# Minibinder variants against a bacterial universal stress protein

The target is a bacterial universal stress protein.

Target sequence: MFNPKKILVPTDFSEGEDRRSVYALRQAIEIASQFNAELIILHVISENVSHMPLFFLDDEKLAGLQDKLKEHSEHELQKLKEKYVSDDIKVSYKIRQGSAYHEILEEEKESKVDLIVISSRGHSHLTEFFYGSTTEKVVRRATCSVLVVRNINERDGN

Starting binder sequence: SNNYDLVGYRQAKADDGKTIVAFVFRDDDGRYFLLAGKVDDDEPDAEWSPDTRNEEVAEDQVEDAIAAAIEAFRN

Backbone model:
């Protein structure tokens, strides 16, 4: 029987053309409400951020960059929570840094998640279906159920 | 050299699967600078794209500048 109790929803902070992550979050919220499940909102900071040529930062600012990225990501996740998540849902957010698919799978194991809700690239080619590399790797390697959410607006037909 | 504080950050995936990153920093004089680029996140020694952007932006345009940079690298 489908009865998820701990749901993981990876997200980034894009809103315009990338409404895909918002649709995954909305679907996860709806499922969490219906099943009285706990929701974990995850953002994965790219491992290669520290390799960008940031030569204008002094050593102190550069050493603190990782903490500042985490702090900024927490603020952005808090804004998403306030905009989309009702107060009656038990929700937490987590920041990880590394390869997106690897960190999603690590969080699945650590938090004992029983459903991952993740977006796809959707319908840009109606005769074919496309995954992003993160979504493909998560679907292939996850040990729990995975719900892949497609972009509804691209199917509007108007 | 000036000290810089991080005031904006966004990460997104490009159509080719690479990762786009955009930062905005503020210096000690209150000027804001956008730095943005694209990198293959799956390669441990990946180089940032040669068309990395670095430009001054107005304070009230920080979020728009980040969004524009993301779109510029999306293809």
């Amino acid at each position: 029987m489908f009865n998820p109790k701990k749901i993981l929803v990876p997200t980034d902070f894009s809103e315009g053309e990338d409404r895909r992550s918002v649709y995954a979050l909305r679907q996860a919220i709806e499922i969490a409400s219906q099943f009285n499940a706990e929701l974990i909102i995850l953002h994965v900071i790219s491992e290669n951020v520290s390799h960008m040529p940031l030569f204008f930062l002094d050593d102190e600012k550069l050493a603190g960059l990782q903490d500042k990225l985490k702090e900024h990501s927490e603020h952005e996740l808090q804004k998403l929570k306030e905009k989309y998540v009702s107060d009656d849902i038990k929700v937490s957010y987590k920041i990880r840094q590394g390869s997106a698919y690897h960190e999603i799978l690590e969080e699945e194991k650590e938090s004992k998640v029983d459903l991952i809700v993740i977006s796809s690239r959707g319908h840009s080619h109606l005769t074919e279906f496309f995954y992003g590399s993160t979504t493909e790797k998560v679907v292939r390697r996850a040990t729990c159920s995975v719900l892949v959410v497609r972009n509804i607006n691209e199917r509007d037909g108007n | 050299s000036n000290n810089y504080d991080l005031v904006g950050y966004r990460q997104a995936k490009a159509d080719d699967g690479k990762t786009i990153v955009a930062f905005v920093f503020r210096d000690d004089d209150g000027r804001y600078f956008l730095l943005a680029g694209k990198v293959d996140d799956d390669e441990p020694d990946a180089e940032w794209s040669p068309d990395t952007r670095n430009e001054e932006v107005a304070e009230d345009q920080v979020e728009d500048a980040i969004a524009a940079a993301i779109e510029a690298f999306r293809n």

All structures and binding effects here are computed rather than measured, so they may be mistaken.

## 1. V39Q

Does the V39Q variant enhance binding to the target?

No, predicted binding is essentially unaltered, and the starting design remains the incumbent. Val39, on the binder's third strand, rests against target Asn48, whereas glutamine finds no steady partner. Nearby, binder Asp42 trades a salt bridge with target Lys137 for a hydrogen bond to Thr134.

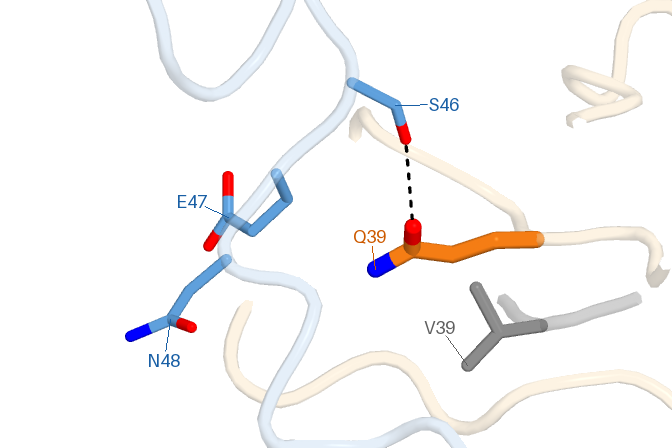
V39Q near target Ser46, Glu47 and Asn48, with the old side chain gray, the new one orange and target residues blue. In every panel, a dashed line is a polar contact in that particular model; a bond that most other predictions lack is treated as absent in the text.

## 2. Y4S

What effect does Y4S have on affinity?

It has no discernible effect on predicted affinity. Tyr4, in a binder loop, lies against target Phe56 and Leu57, while the small serine only grazes Lys61 and Lys68. Those hydrophobic contacts appear dispensable in this design.

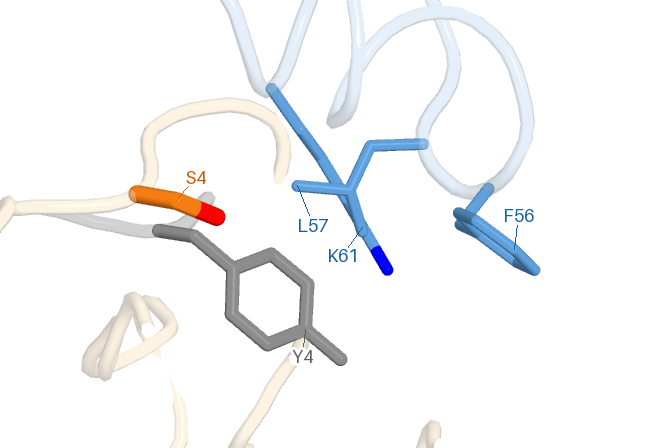
Y4S with target Phe56, Leu57 and Lys61.

## 3. Y9R

What happens to binding if Y9R is introduced?

Predicted binding stays put. Tyr9, on the binder's first strand, contacts target Leu69 and His72. Arginine instead hydrogen-bonds to target His43 and forms a salt bridge with Glu47. The binder shifts and its Gln11 loses its backbone partners, so gains and losses may cancel.

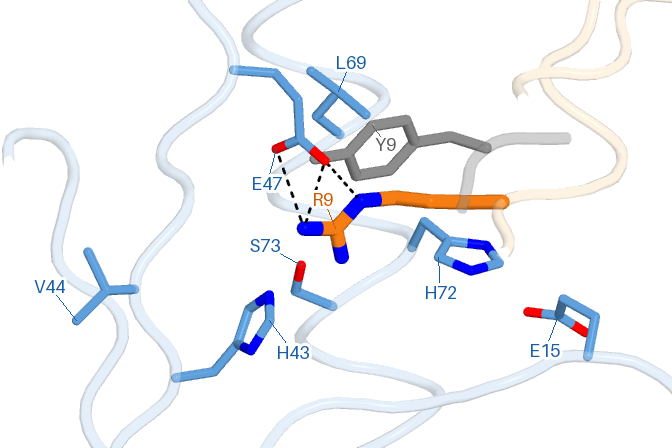
Y9R with target His43, Glu47, Leu69 and His72.

## 4. V21Y

Would the V21Y variant lose its grip on the target?

No, its modelled grip stays about the same. On the binder's second strand, valine and tyrosine both meet target Val49. The binder repositions, perhaps to accommodate the ring, giving up the hydrogen bonds of its Gln11 and gaining others to target Asn48 and Thr134.

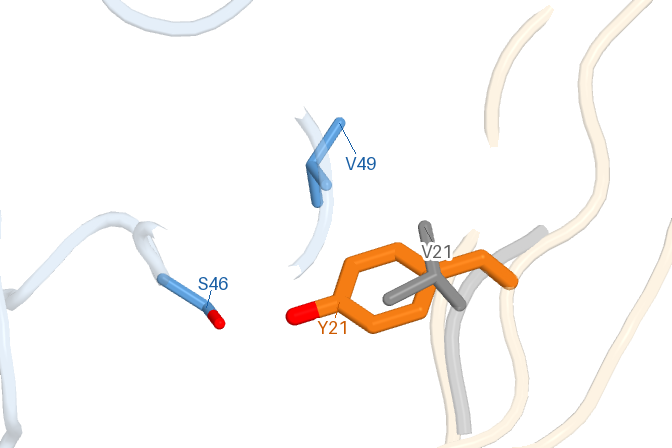
V21Y with target Ser46 and Val49.

## 5. R74K

How does R74K rate as a change to binding?

Neutral, according to the prediction. Arg74, on the binder's helix, forms salt bridges with target Glu17 and Asp18. Lysine loses them and sits near the similarly charged target Arg20. This looks unfavorable, and the contacts do not explain why it is tolerated.

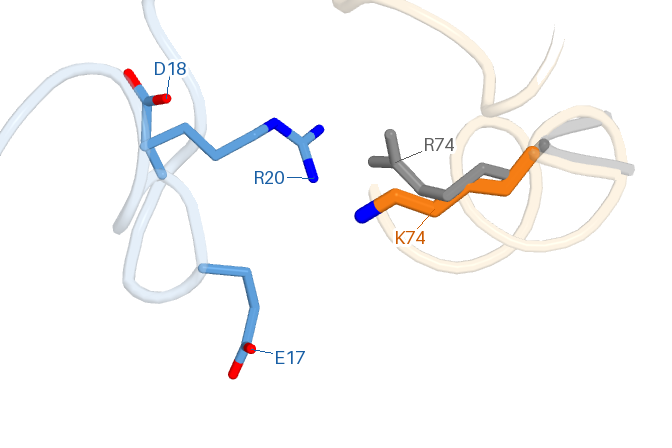
R74K with target Glu17, Asp18 and Arg20.

## 6. N3Y

Is the N3Y variant expected to keep, gain or lose binding?

It is expected to keep it. Asn3, in a binder loop, just brushes target Lys61, and tyrosine settles against that lysine more fully. The added contact seems too modest to matter, and the starting design is still the incumbent.

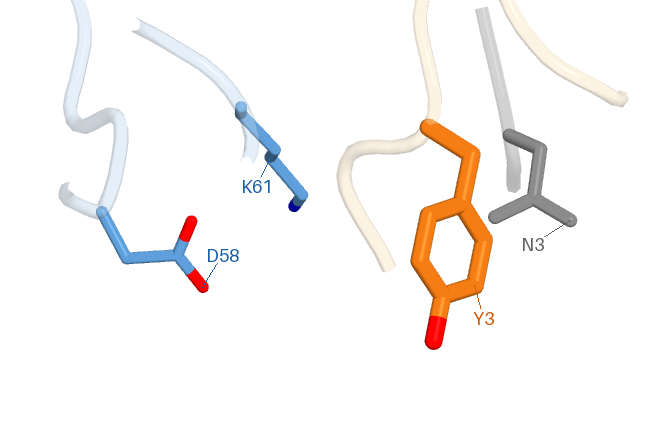
N3Y with target Asp58 and Lys61.

## 7. Q11W

Does Q11W enhance binding?

No, computed binding is much the same. Gln11, on the binder's first strand, hydrogen-bonds to the backbone of target Val44 and Ser46. Tryptophan instead lies against target His43, Ile45 and Val49, and this largely nonpolar contact may compensate for the lost bonds.

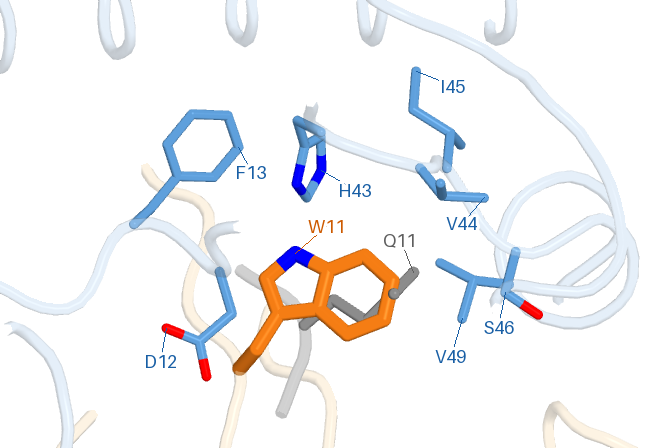
Q11W with target His43, Val44, Ile45, Ser46 and Val49.

## 8. Q11N

How does Q11N affect affinity?

Predicted affinity shows no clear difference. The shorter amide gives up target Val44 and Ser46 and hydrogen-bonds to the backbone of target Phe13, which binder Tyr9 now also touches. One backbone partner apparently serves as well as another.

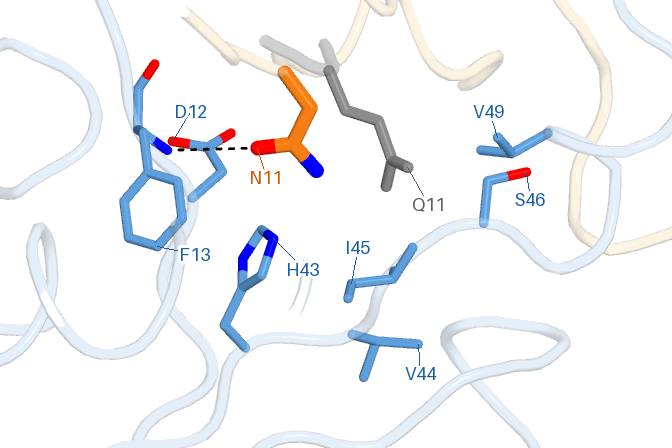
Q11N with target Phe13, Val44 and Ser46.

## 9. F25I

What happens to binding with F25I?

Predicted binding increases greatly, and this variant becomes the incumbent. Phe25, on the binder's second strand, presses against target Phe56 and Leu57, whereas isoleucine makes no steady contact in this variant. Binder Tyr4 leaves those same residues for target Leu65 and Lys68, hydrogen-bonding to the Leu65 backbone. A smaller side chain that is still hydrophobic and suits a strand may let the surrounding interface fit better.

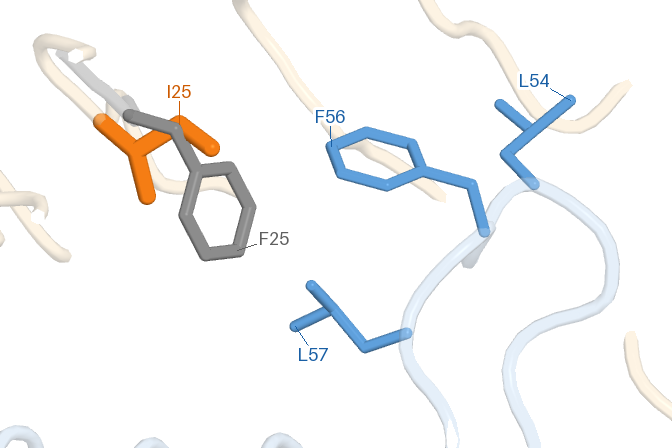
F25I with target Leu54, Phe56 and Leu57.

## 10. L35G

Would adding L35G loosen the binder's grip?

No, its grip is predicted to tighten, and L35G joins F25I in the incumbent. Leu35, on the binder's third strand, leans on target Leu54, while glycine only skims Met52, Leu54 and Phe56. Removing the side chain may make room for this hydrophobic target loop. Binder Tyr4 also regains target Leu57 and adds a hydrogen bond to the Lys61 backbone.

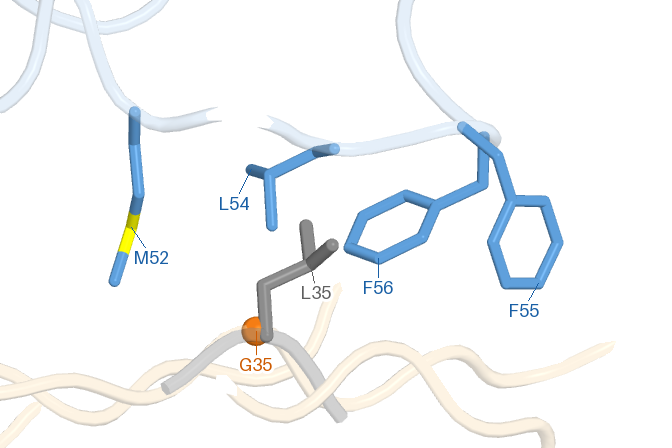
L35G with target Met52, Leu54, Phe55 and Phe56.

## 11. N54L

How does N54L rate as a change?

Harmful to predicted binding, so the incumbent stands. Asn54, on the binder's fourth strand, hydrogen-bonds to the backbone of target Pro53 and Phe55 while touching Leu54 and Phe55. Leucine contacts target Leu54 and Phe56, but its side chain cannot form hydrogen bonds. Even this greasy loop seems to need a polar partner for its backbone.

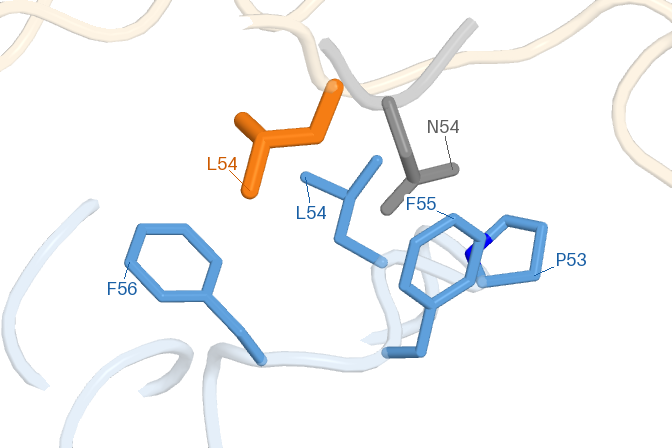
N54L with target Pro53, Leu54, Phe55 and Phe56.

## 12. V39T

Should the V39T variant keep, gain or lose binding?

It is predicted to keep it, and the change is not carried forward. Threonine, shaped like valine, preserves the contact with target Asn48 and adds a hydrogen bond. Binder Asp41 loses its own bond to Asn48, which may offset the gain.

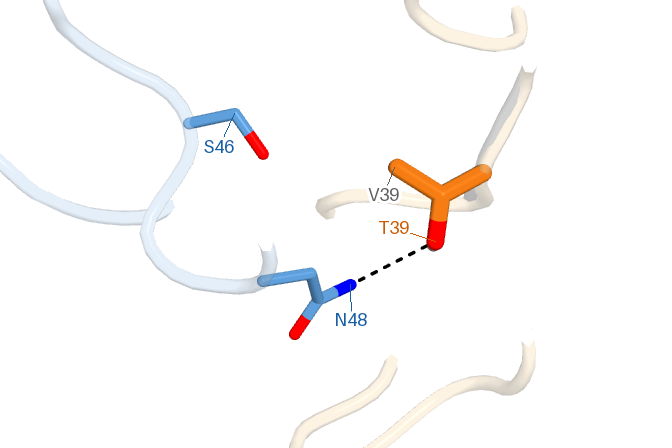
V39T with target Ser46 and Asn48.

## 13. D40I

Does the D40I variant enhance binding?

No, it reduces predicted binding and is set aside. Asp40, in a binder loop, hardly reaches target Asn48, and isoleucine has no lasting contact. The cost is probably indirect: neighboring binder Asp41 loses its hydrogen bonds to both target Ser46 and Asn48. New loop contacts with target Ser99 and Tyr101 apparently fail to compensate.

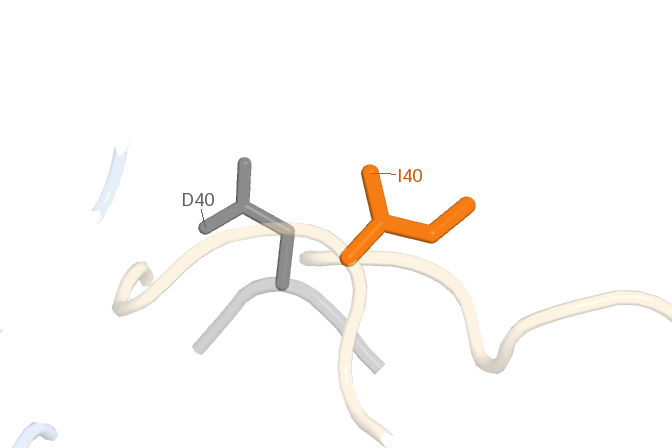
D40I, with no target residue close enough to be drawn.

## 14. Q11T

What is the effect of Q11T on affinity?

None is discernible in the prediction, so glutamine stays. Threonine loses the links to target His43, Val44 and Ser46, but its backbone pairs with that of target Asp12. Binder Asp15 also gains a salt bridge with target Arg121, possibly evening the balance.

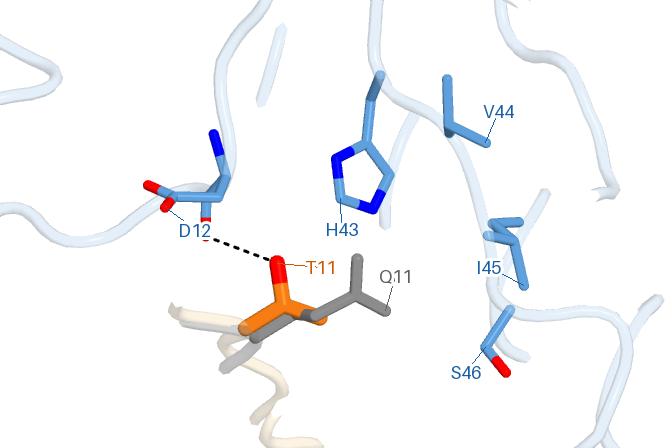
Q11T with target Asp12, His43, Val44 and Ser46.

## 15. K13E

What happens to binding when K13E is introduced?

Predicted binding increases, and the incumbent takes on K13E. Lys13, on the binder's first strand, hydrogen-bonds to target Thr134 but lies against Arg121, another positive residue. Glutamate keeps a bond to Thr134, nestles against target Gly132 and Ser133, and hydrogen-bonds to the backbone of Ser133 and Thr134. These two residues begin a helix, where free backbone NH groups typically welcome a negative charge, a plausible reason for the gain.

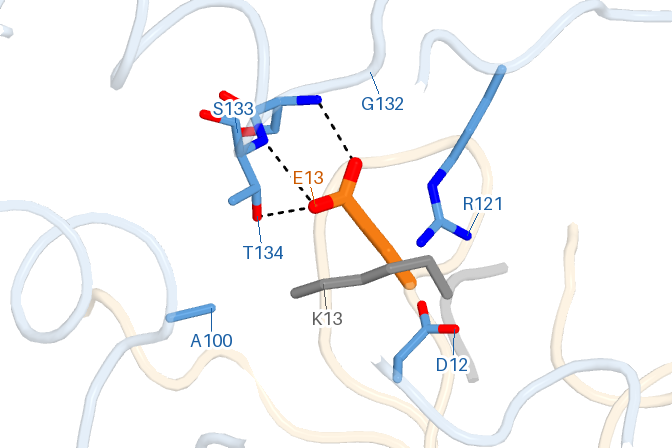
K13E with target Arg121, Gly132, Ser133 and Thr134.

## 16. A46T

Would the A46T variant lose grip?

No, its computed grip is about the same, and the incumbent holds. Ala46, in a binder loop, hydrogen-bonds through its backbone to target His51. Threonine loses that bond and only brushes target Asn48, though a new contact between binder Thr52 and target Met52 may make up for it.

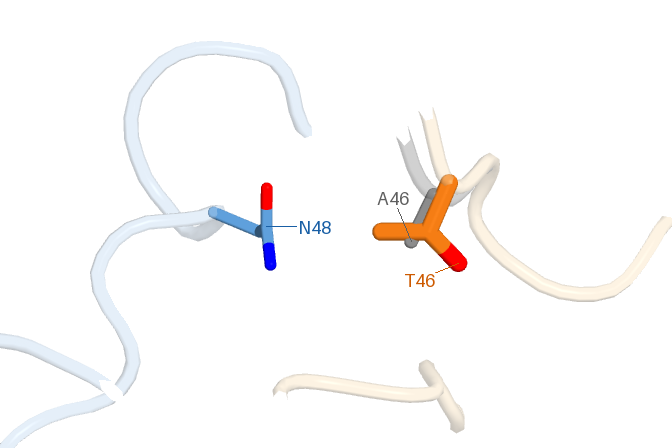
A46T with target Asn48.

## 17. N54E

How does N54E rate as a change to binding?

Neutral in the prediction, so asparagine remains. Glutamate lies along target Leu54, Phe55 and Phe56, and its hydrogen bonds go to the backbone of Phe55 and Phe56 instead of Pro53 and Phe55. Set beside N54L, this suggests that bonding to the loop's backbone matters more than which of these polar residues does it.

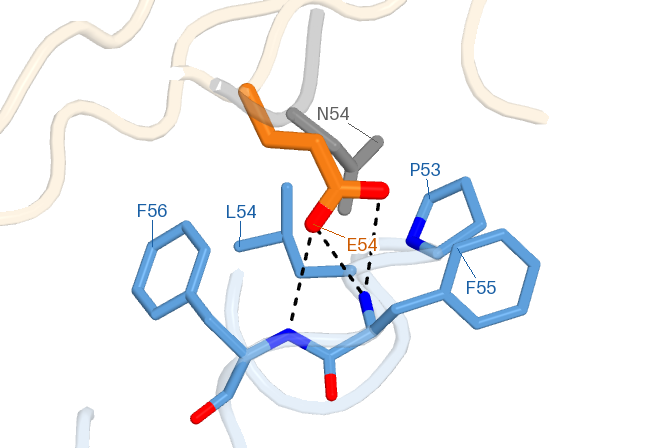
N54E with target Pro53, Leu54, Phe55 and Phe56.

## 18. Q11S

Is the Q11S variant expected to keep, gain or lose binding?

It is expected to keep it, leaving the incumbent in place. Binder Gln11 here bonds to the backbone of target Ser14, Val44 and Ser46, while serine merely grazes Asp12 and His43. As with the other changes at this position, those bonds appear dispensable.

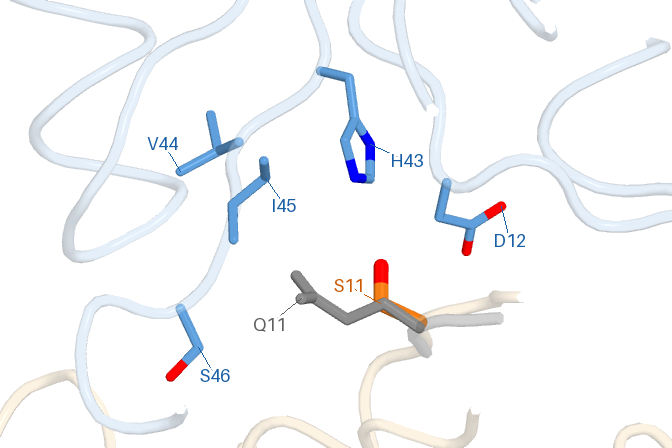
Q11S with target Asp12, His43, Val44 and Ser46.

## What does this target want from a binder?

The best design overall carries F25I, L35G and K13E, and its predicted binding is far better than that of the starting design.

Final binder sequence: SNNYDLVGYRQAEADDGKTIVAFVIRDDDGRYFLGAGKVDDDEPDAEWSPDTRNEEVAEDQVEDAIAAAIEAFRN

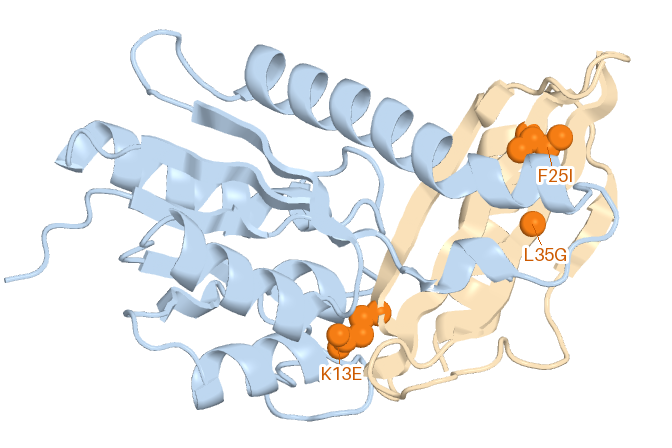
The final complex, with the target pale blue, the binder pale orange and the side chains that differ from the start as orange spheres.

The predictions favor a hydrophobic but uncrowded face against the target loop from Met52 to Leu57. Binder Phe23, Phe33 and Trp48 supply aromatic contacts there, with isoleucine at position 25, which touches target Phe56 in the final design, and glycine at 35. Binder Tyr4, Leu6 and Tyr9 line the adjoining target helix, although either tyrosine is replaceable in the starting design.

They also favor polar side chains that reach the target's backbone: glutamate at binder position 13 for target Ser133 and Thr134, and asparagine or glutamate at binder position 54 for the hydrophobic loop. Binder Asp40 is preferred to isoleucine, probably because it keeps Asp41 facing target Ser46 and Asn48. Binder positions 11 and 39 tolerate the alternatives tried without benefiting from them.

On the binder, the predictions argue against the bulkier Phe25 and Leu35, a positive lysine at 13, and hydrophobic replacements for the polar residues at 40 and 54.